# Substitutions in a minibinder against membrane-anchored ubiquitin-fold protein 2

The target was membrane-anchored ubiquitin-fold protein 2 from Oryza sativa subsp. japonica.

Target sequence: MASGGGGGGGMEAVEVRFRLDDGSDIGPSMHDQATTVTALKEFVLARWPQGKEIAPRTVNDVTIINAGQVLENNRTLAESRNLAAESPEGPITMHVVVRRSRPERRVKQPPKARPPERIGCGC

Starting binder sequence: SMAAHRRVFILFRELLKKYSRAENYRVFRRIRKMLNDEEEDIFLILFDLFETFVEQGNKKEFLRYFRKQFKIYVQ

Modelled complex:
């Protein structure tokens, strides 16, 4: 689309950088906004760097955090964004950690009582 | 729980010290190993918010938020 930048379709790809717990990154890479969180985790799993002390074995071992929220597998990238928290330039930075060896649990307990409402102050 | 938040906020102060980026991630990993599941979830969210604020040049705003929450949970 020549004018307007590309807001109209809602399916435009966005650039995401996945930052690991040692400060290194997977990506940045382009992802359609309809991409599920499960698919993002599959992407991270497939591209996990060699030689890391810990590596995820399955999607269930991957936790992605963005905009003060742990992302849920059944949500899309679009649903997992917080436009107010994003830099106007550059990729969306998401943090990724690998599940620790812990007892099996259903999908994480509901998020902790409060993501900081204060981020909203800057809106 | 309040107890989990309290412990996370006490430990998180280590990440507010001046470290190089590499040291900051080493401290992050060290703290994470000390936490139970509930504490870890709180910690990961807090770390993501901290890094987001810093990336946007808003570290002072994060510190004001942190201090307020610290009074609620720790004191």
């Amino acid at each position: 689309m020549a004018s307007g930048g590309g807001g109209g379709g809602g399916m435009e790809a966005v650039e995401v950088r996945f930052r690991l717990d040692d400060g290194s990154d997977i990506g940045p890479s382009m992802h359609d906004q309809a991409t599920t969180v499960t698919a993002l985790k599959e992407f991270v799993l497939a591209r996990w760097p060699q030689g890391k002390e810990i590596a995820p074995r399955t999607v269930n071992d991957v936790t992605i955090i963005n905009a003060g929220q742990v992302l849920e597998n059944n949500r899309t990238l679009a649903e997992s964004r917080n436009l107010a928290a994003e830099s106007p330039e550059g990729p969306i930075t998401m943090h990724v950690v690998v599940r620790r060896s812990r007892p099996e649990r259903r999908v994480k307990q509901p998020p902790k009582a409060r993501p900081p409402e204060r981020i909203g102050c800057g809106c | 729980s309040m107890a989990a938040h309290r412990r996370v906020f006490i430990l998180f102060r280590e990440l507010l010290k001046k470290y190089s980026r590499a040291e900051n991630y080493r401290v992050f990993r060290r703290i994470r190993k000390m936490l139970n599941d509930e504490e870890e979830d709180i910690f990961l969210i807090l770390f993501d918010l901290f890094e987001t604020f810093v990336e946007q040049g808003n570290k002072k705003e994060f510190l004001r938020y942190f201090r307020k929450q610290f009074k609620i949970y720790v004191q």

All structures and binding changes described here were computational predictions, not experimental observations.

## Mutant 1

Changing binder Arg32 to Leu, Glu51 to Gln and Glu55 to Leu made the modelled interaction far weaker than that of the starting design, which remained the parent. Leu32 lost arginine's contacts with target Val97, Val98 and Arg100, and Leu55 lost a salt bridge to target Arg17 and a hydrogen bond to Thr93. Gln51 still lay against target His95. The binder shifted, and the leucines, unable to form side-chain hydrogen bonds, were plausible but unproven causes.

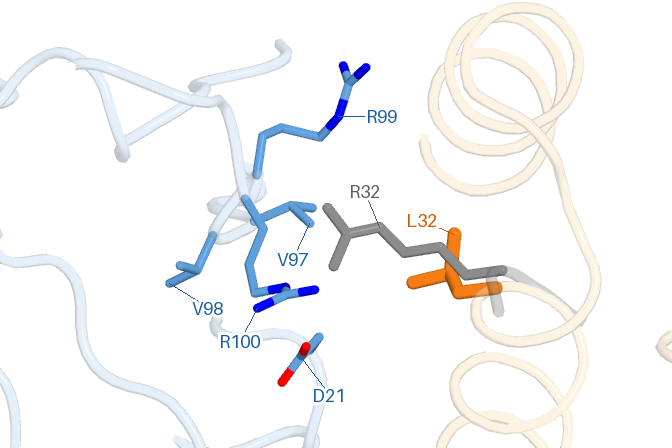
Arg32 to Leu, with the old side chain gray, the new one orange, and target Asp21 and Val97 through Arg100 blue. These views use one predicted model apiece and draw its polar contacts as dashes; some don't hold up in repeat predictions, and the text doesn't count them.

## Mutant 2

A binder carrying Leu35 to Glu, Leu44 to Phe and Glu55 to Ser scored below the parent. In a shifted pose, position 35 lost its backbone hydrogen bond to target Arg100, and the bulkier Phe44 exchanged target Ile65 for Asp21 while keeping Val97. The short, neutral Ser55 reproduced none of glutamate's polar contacts.

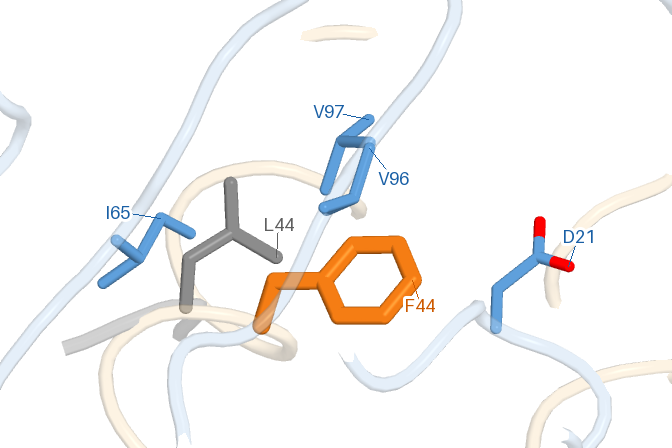
Leu44 to Phe, with target Asp21, Ile65, Val96 and Val97.

## Mutant 3

With His5 to Glu, Phe28 to Tyr and Glu40 to Lys, the binder greatly underperformed in silico. Reversing the charge at position 40, in helix 3, removed a salt bridge to target Arg100. Tyr28, in helix 2, stayed against target Asp21 but left Val97, while Glu5 only grazed target Pro111. The pose also moved, further obscuring each substitution's share.

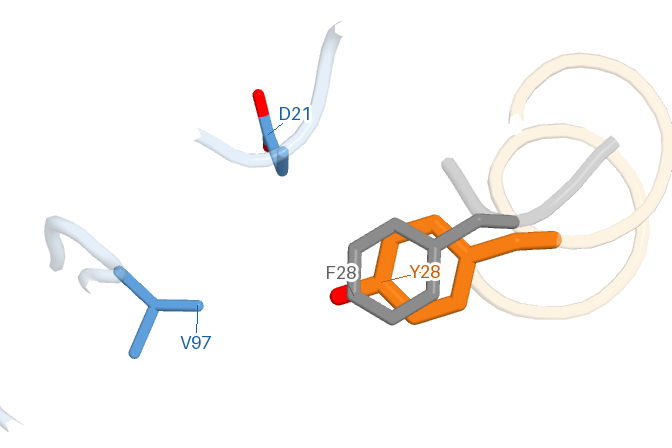
Phe28 to Tyr, with target Asp21 and Val97.

## Mutant 4

The combination of Glu38 to Asp, Leu44 to Phe and Tyr73 to Gln was expected to be a much weaker binder. Phe44 retained leucine's partners, target Ile65 and Val97, and the other positions had little or no target contact, so local contacts did not explain the loss. Both Phe44 mutants shifted and fared poorly, hinting that the ring fitted this hydrophobic patch less well.

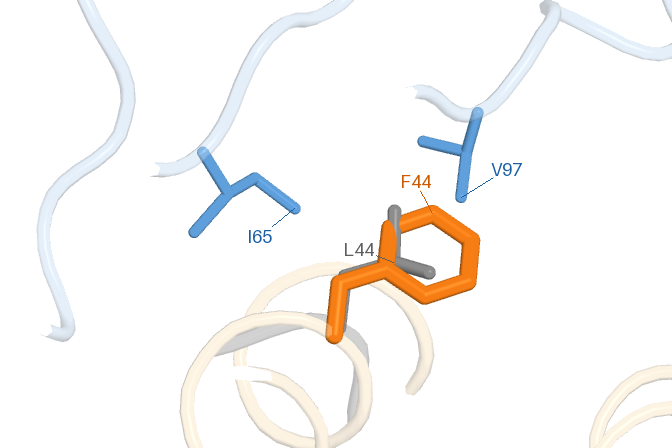
Leu44 to Phe, with target Ile65 and Val97.

## Mutant 5

Binder substitutions Asp37 to Glu, Asp48 to Ser and Asn58 to Arg together outperformed the parent in silico and were carried forward. Ser48, in helix 3, lost contact with target Asn66 but kept Ile65 and the hydrogen bonds to His95 and the backbone of Ala67 and Gly68. A small hydroxyl may have satisfied this loop without the cost of burying a charge, although it was not tested alone. Arg58 brushed target Ala84 and Ala85, whereas Glu37 gave up salt bridges to target Arg100, Arg102 and Arg105.

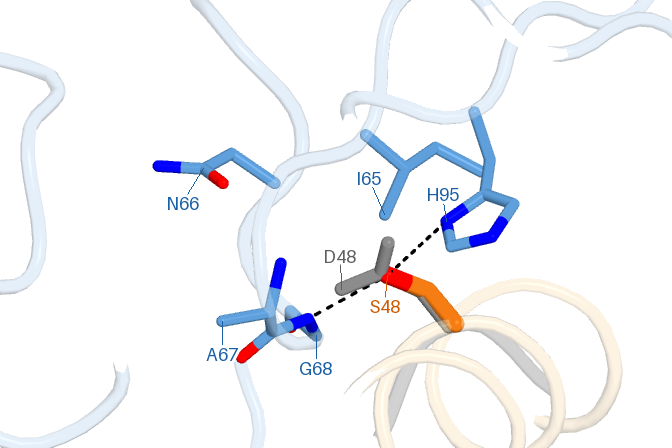
Asp48 to Ser, with target Ile65 through Gly68 and His95.

## Mutant 6

Changing binder Glu51 to Ser left the modelled interaction essentially unchanged, and the parent was retained. The shorter side chain scarcely reached target His95, but binder Tyr25 gained packing and a hydrogen bond there, possibly compensating. Binder Glu55 also lost its salt bridge to target Arg17, suggesting that this pairing was dispensable.

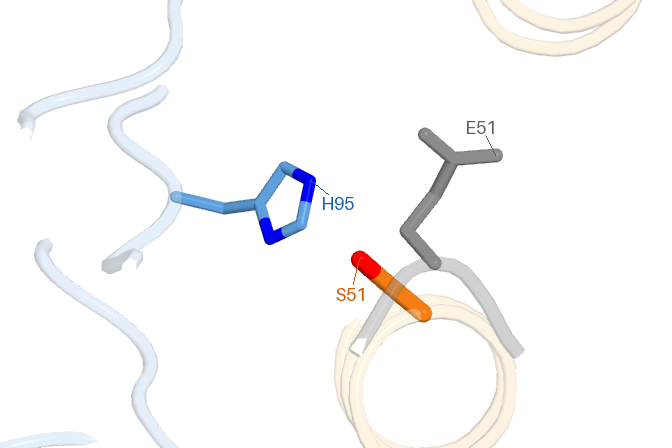
Glu51 to Ser, with target His95.

## Mutant 7

Binder Ile45 to Arg scored slightly above the parent and was kept. Like isoleucine, this helix 3 arginine rested against target Gly68 and Val70, as its long aliphatic stem allows. The pose shifted, and binder Tyr25 and Phe47 both gained contact with target His95. The small benefit may have come from this repositioning, since position 45 kept the same partners.

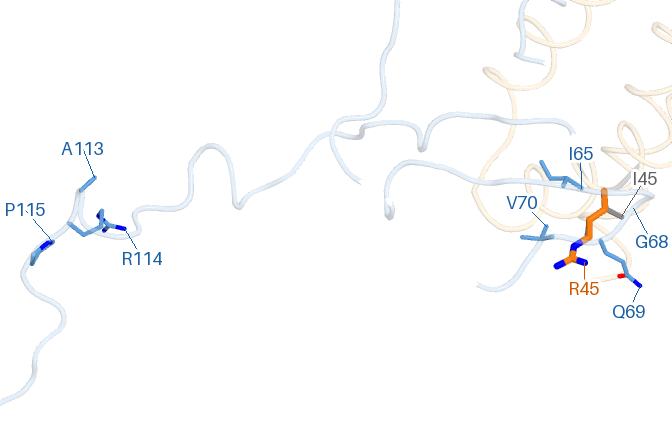
Ile45 to Arg, with target residues including Ile65, Gly68, Gln69 and Val70.

## Mutant 8

The binder with Val27 to Ala, Arg45 to Asn and Arg58 to Lys was inferior by the score. Asn45 reached target Gly68 but no longer Val70, consistent with its shorter, polar side chain. Lys58 lost the light contact with target Ala84 and Ala85, and position 27 stayed outside the interface. Binder Arg32 and Leu35 also lost backbone hydrogen bonds to target Arg100.

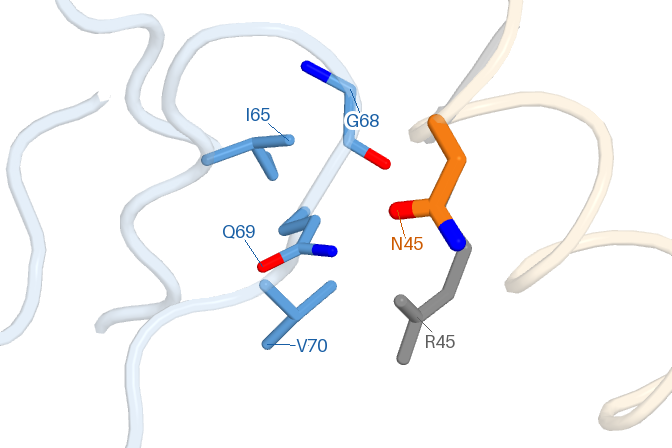
Arg45 to Asn, with target Ile65, Gly68, Gln69 and Val70.

## Mutant 9

Binder Glu51 to Asp scored level with the parent and was not adopted. Asp51 remained against target His95, adding a hydrogen bond to it and a salt bridge to target Arg19. However, binder Tyr25 and Phe47 lost contacts with that histidine, so gains and losses may have cancelled.

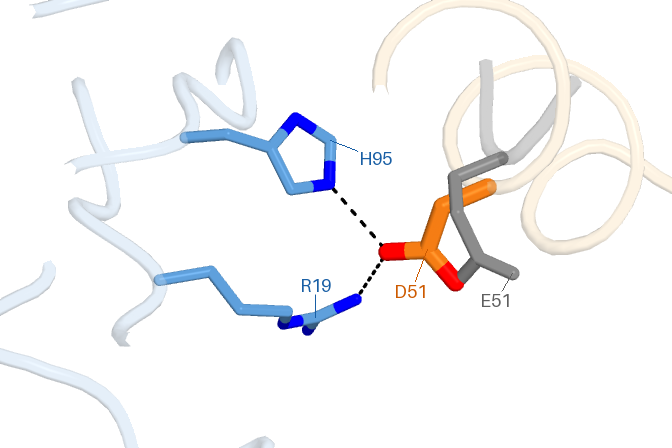
Glu51 to Asp, with target Arg19 and His95.

## Mutant 10

Combining Phe28 to Lys, Asp41 to Met and Glu51 to Asp gave a binder expected to be about as strong as the parent, which stayed in place. Lys28 traded the ring's packing against target Asp21 and Val97 for a salt bridge to Asp21 and a hydrogen bond to its backbone. Met41 skimmed target Ile65, Val70 and Val97, and Asp51 again paired with target Arg19. In the shifted pose, binder Tyr25 lost contacts with target Arg19 and His95, perhaps offsetting the new charge pairs.

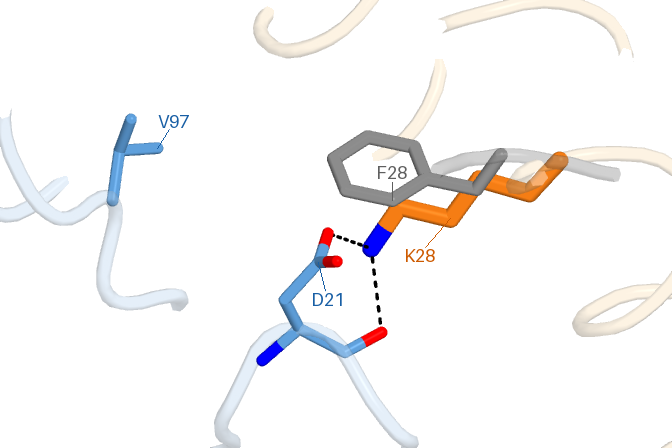
Phe28 to Lys, with target Asp21 and Val97.

## Mutant 11

With Phe28 to Lys, Glu51 to Asp and Phe70 to Glu, the binder roughly matched the parent in silico and did not replace it. Lys28 and Asp51 again formed salt bridges to target Asp21 and Arg19, respectively, while binder Arg29 lost its hold on Asp21. Position 70, in helix 4, had no lasting target contact with either side chain.

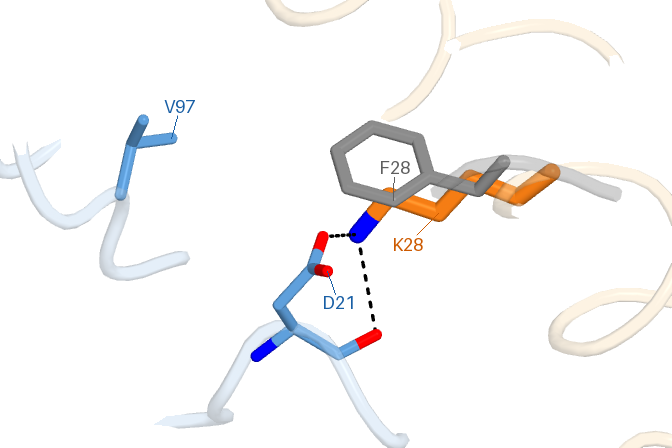
Phe28 to Lys, alongside target Asp21 and Val97.

## Mutant 12

The modelled interaction became slightly stronger with binder Phe28 to Lys, Asp41 to Met and Phe53 to Leu, and this mutant became the parent. Binder Lys28 and Arg32 both formed salt bridges to target Asp21, and binder Arg45 added contact with target Ile65 and a hydrogen bond to the Gly68 backbone. Met41 remained peripheral, and position 53 had no persistent partner before or after. This design differed from mutant 10 at both positions 51 and 53, so no single substitution could be credited.

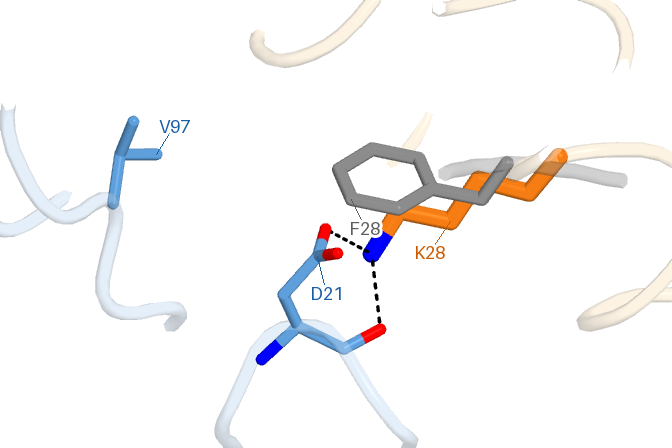
Phe28 to Lys, shown with target Asp21 and Val97.

## Mutant 13

Binder Arg45 to Tyr, Ser48 to Ile and Leu49 to Asn together scored far below the parent. Lacking a hydroxyl, Ile48 lost the hydrogen bonds to target Ala67, Gly68 and His95. Tyr45 left the target patch around Ile65 and Val70 for Pro110, Pro115 and Cys123, and Asn49 left target Ala67. The altered pose suggested that helix 3 had lost its anchorage on this loop.

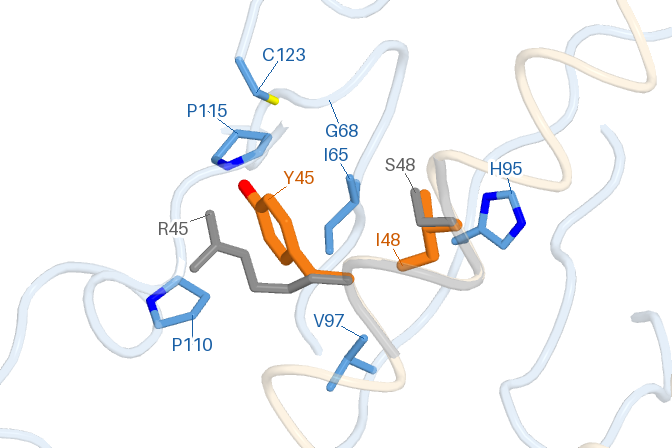
Arg45 to Tyr and Ser48 to Ile, with the old binder laid onto the new pose and target residues including Ile65, Gly68, His95 and Pro115.

## Mutant 14

On its own, binder Arg45 to Asn underperformed the parent in silico. Asn45 still touched target Gly68 but lost Ile65 and Val70, along with the hydrogen bonds to Gln69 and the Gly68 backbone. This agreed with mutant 8 and suggested that the site favored a side chain long enough to cover the hydrophobic residues and reach the loop's polar groups.

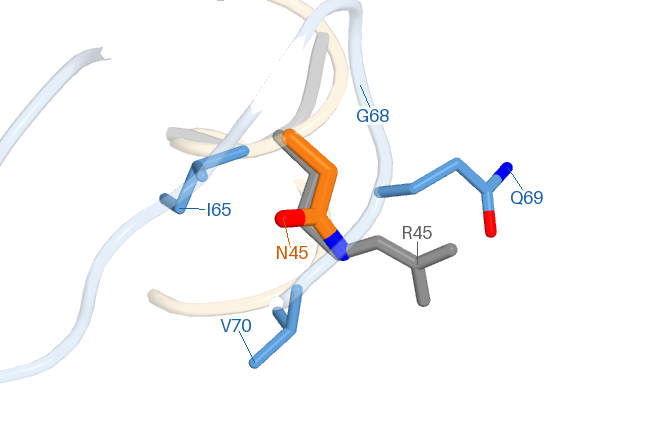
Arg45 to Asn, alongside target Ile65, Gly68, Gln69 and Val70.

## Mutant 15

A weaker binder was expected from Lys28 to Arg, Phe47 to Tyr and Gln56 to Tyr. Arg28 preserved the bonds to target Asp21, and position 47 remained at the margin of target His95. Tyr56 spread across target Ala85, Glu86 and Ser87, bonding to the backbone of Ser87 instead of Ala85. Hydrogen bonds lost elsewhere, from binder Ser48 to target His95 and binder Arg21 to target Gly23, may have contributed.

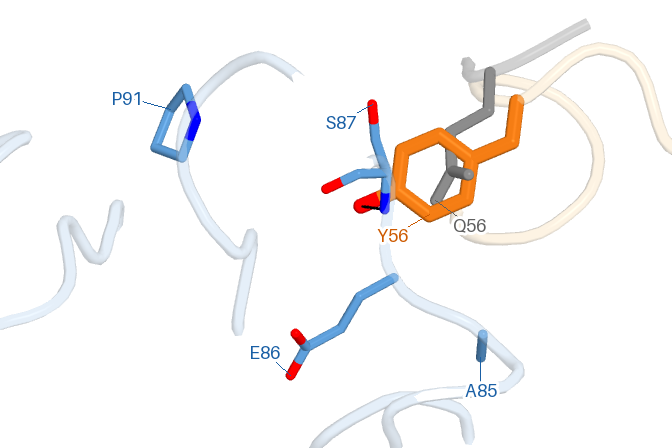
Gln56 to Tyr, with target Ala85, Glu86, Ser87 and Pro91.

## Mutant 16

The binder bearing Arg45 to Met, Ser48 to Thr and Gln56 to Tyr was far inferior by the score. Met45 still lay against target Gly68 and Val70, and Thr48 against target Ile65 and His95, but both positions lost their hydrogen bonds. Threonine retains a hydroxyl, so its extra methyl group may have disturbed the geometry. Tyr56 bonded to the target backbone at Pro91 and Thr93 rather than Ala85. The individual effects could not be separated.

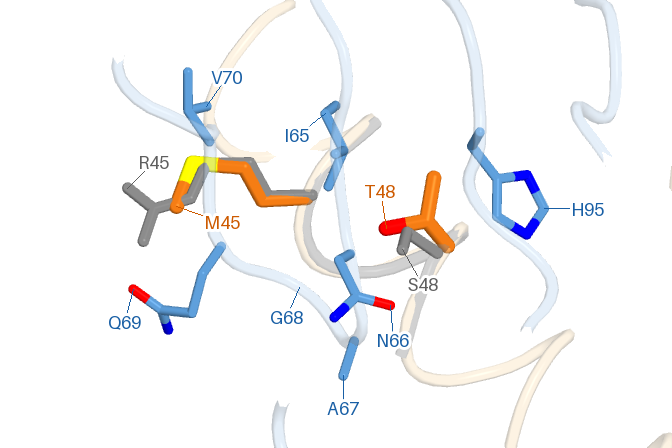
Arg45 to Met and Ser48 to Thr, with target Ile65 through Val70 and His95.

## Mutant 17

Binder Gln56 to His made no appreciable difference to the modelled interaction and was not kept. His56 maintained contact with target Ser87 but lost the hydrogen bond to the Ala85 backbone, implying that this bond contributed little.

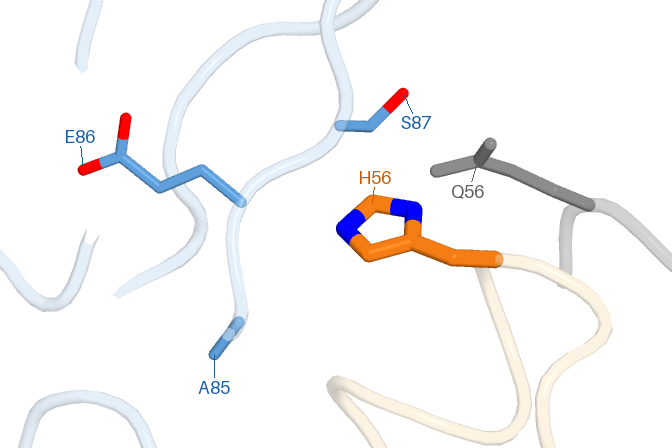
Gln56 to His, with target Ala85, Glu86 and Ser87.

## Mutant 18

Changing Arg58 to Trp, in a binder loop, scored about the same as the parent, which was retained. The indole lay against target Ala84 and Ala85, replacing arginine's hydrogen bond to the Ala84 backbone. This site apparently accepted either polar or nonpolar contact.

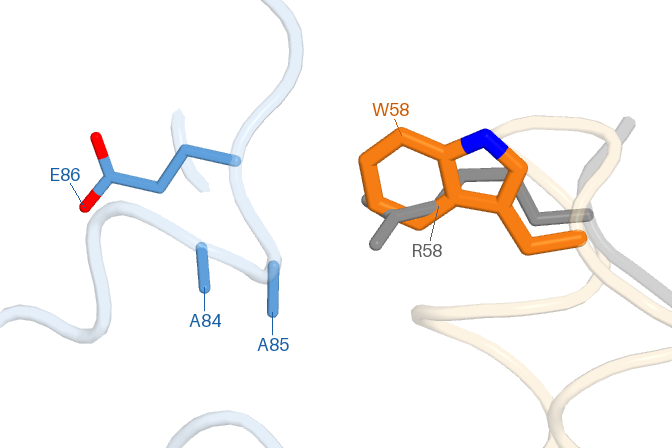
Arg58 to Trp, with target Ala84, Ala85 and Glu86.

## Final design and target preferences

Mutant 12 was the best design and scored far above the start. It carried Phe28 to Lys, Asp37 to Glu, Asp41 to Met, Ile45 to Arg, Asp48 to Ser, Phe53 to Leu and Asn58 to Arg, and its interface was predicted with confidence.

Final binder sequence: SMAAHRRVFILFRELLKKYSRAENYRVKRRIRKMLNEEEEMIFLRLFSLFETLVEQGRKKEFLRYFRKQFKIYVQ

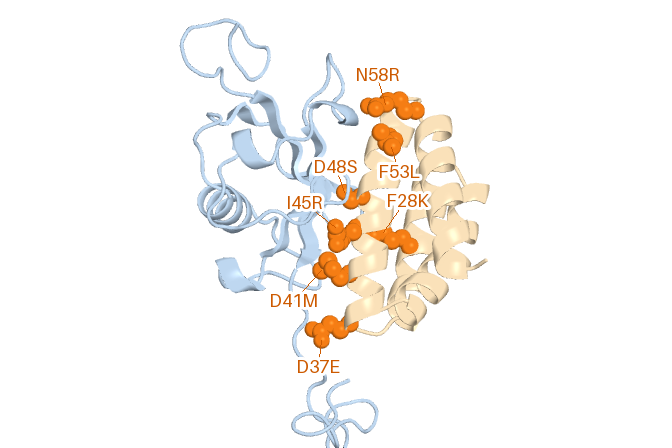
The final complex, with the target pale blue, the binder pale orange and side chains differing from the start as orange spheres.

The predictions favored a binder whose helix 3 combined packing and hydrogen bonding along target Ile65 through Val70 and at His95. Binder position 45 did best with arginine's long stem and polar tip, the preference most directly supported by single substitutions. A small serine was favored at 48 and leucine at 44, against target Val97, although both inferences rested on combined substitutions.

Complementary charges accompanied this core: binder Lys28 and Arg32 met target Asp21, beside the packing of binder Tyr25, and binder Glu51 and Glu55 met target Arg19. Extra salt bridges did not reliably strengthen the modelled interaction, and the binder tolerated Ser or Asp at 51, His at 56 and Trp at 58. The predictions disfavored Asn at 45 and, less certainly, Phe at 44, β-branched residues at 48, Tyr at 56, and combinations that removed binder Arg32, Glu40 or Glu55.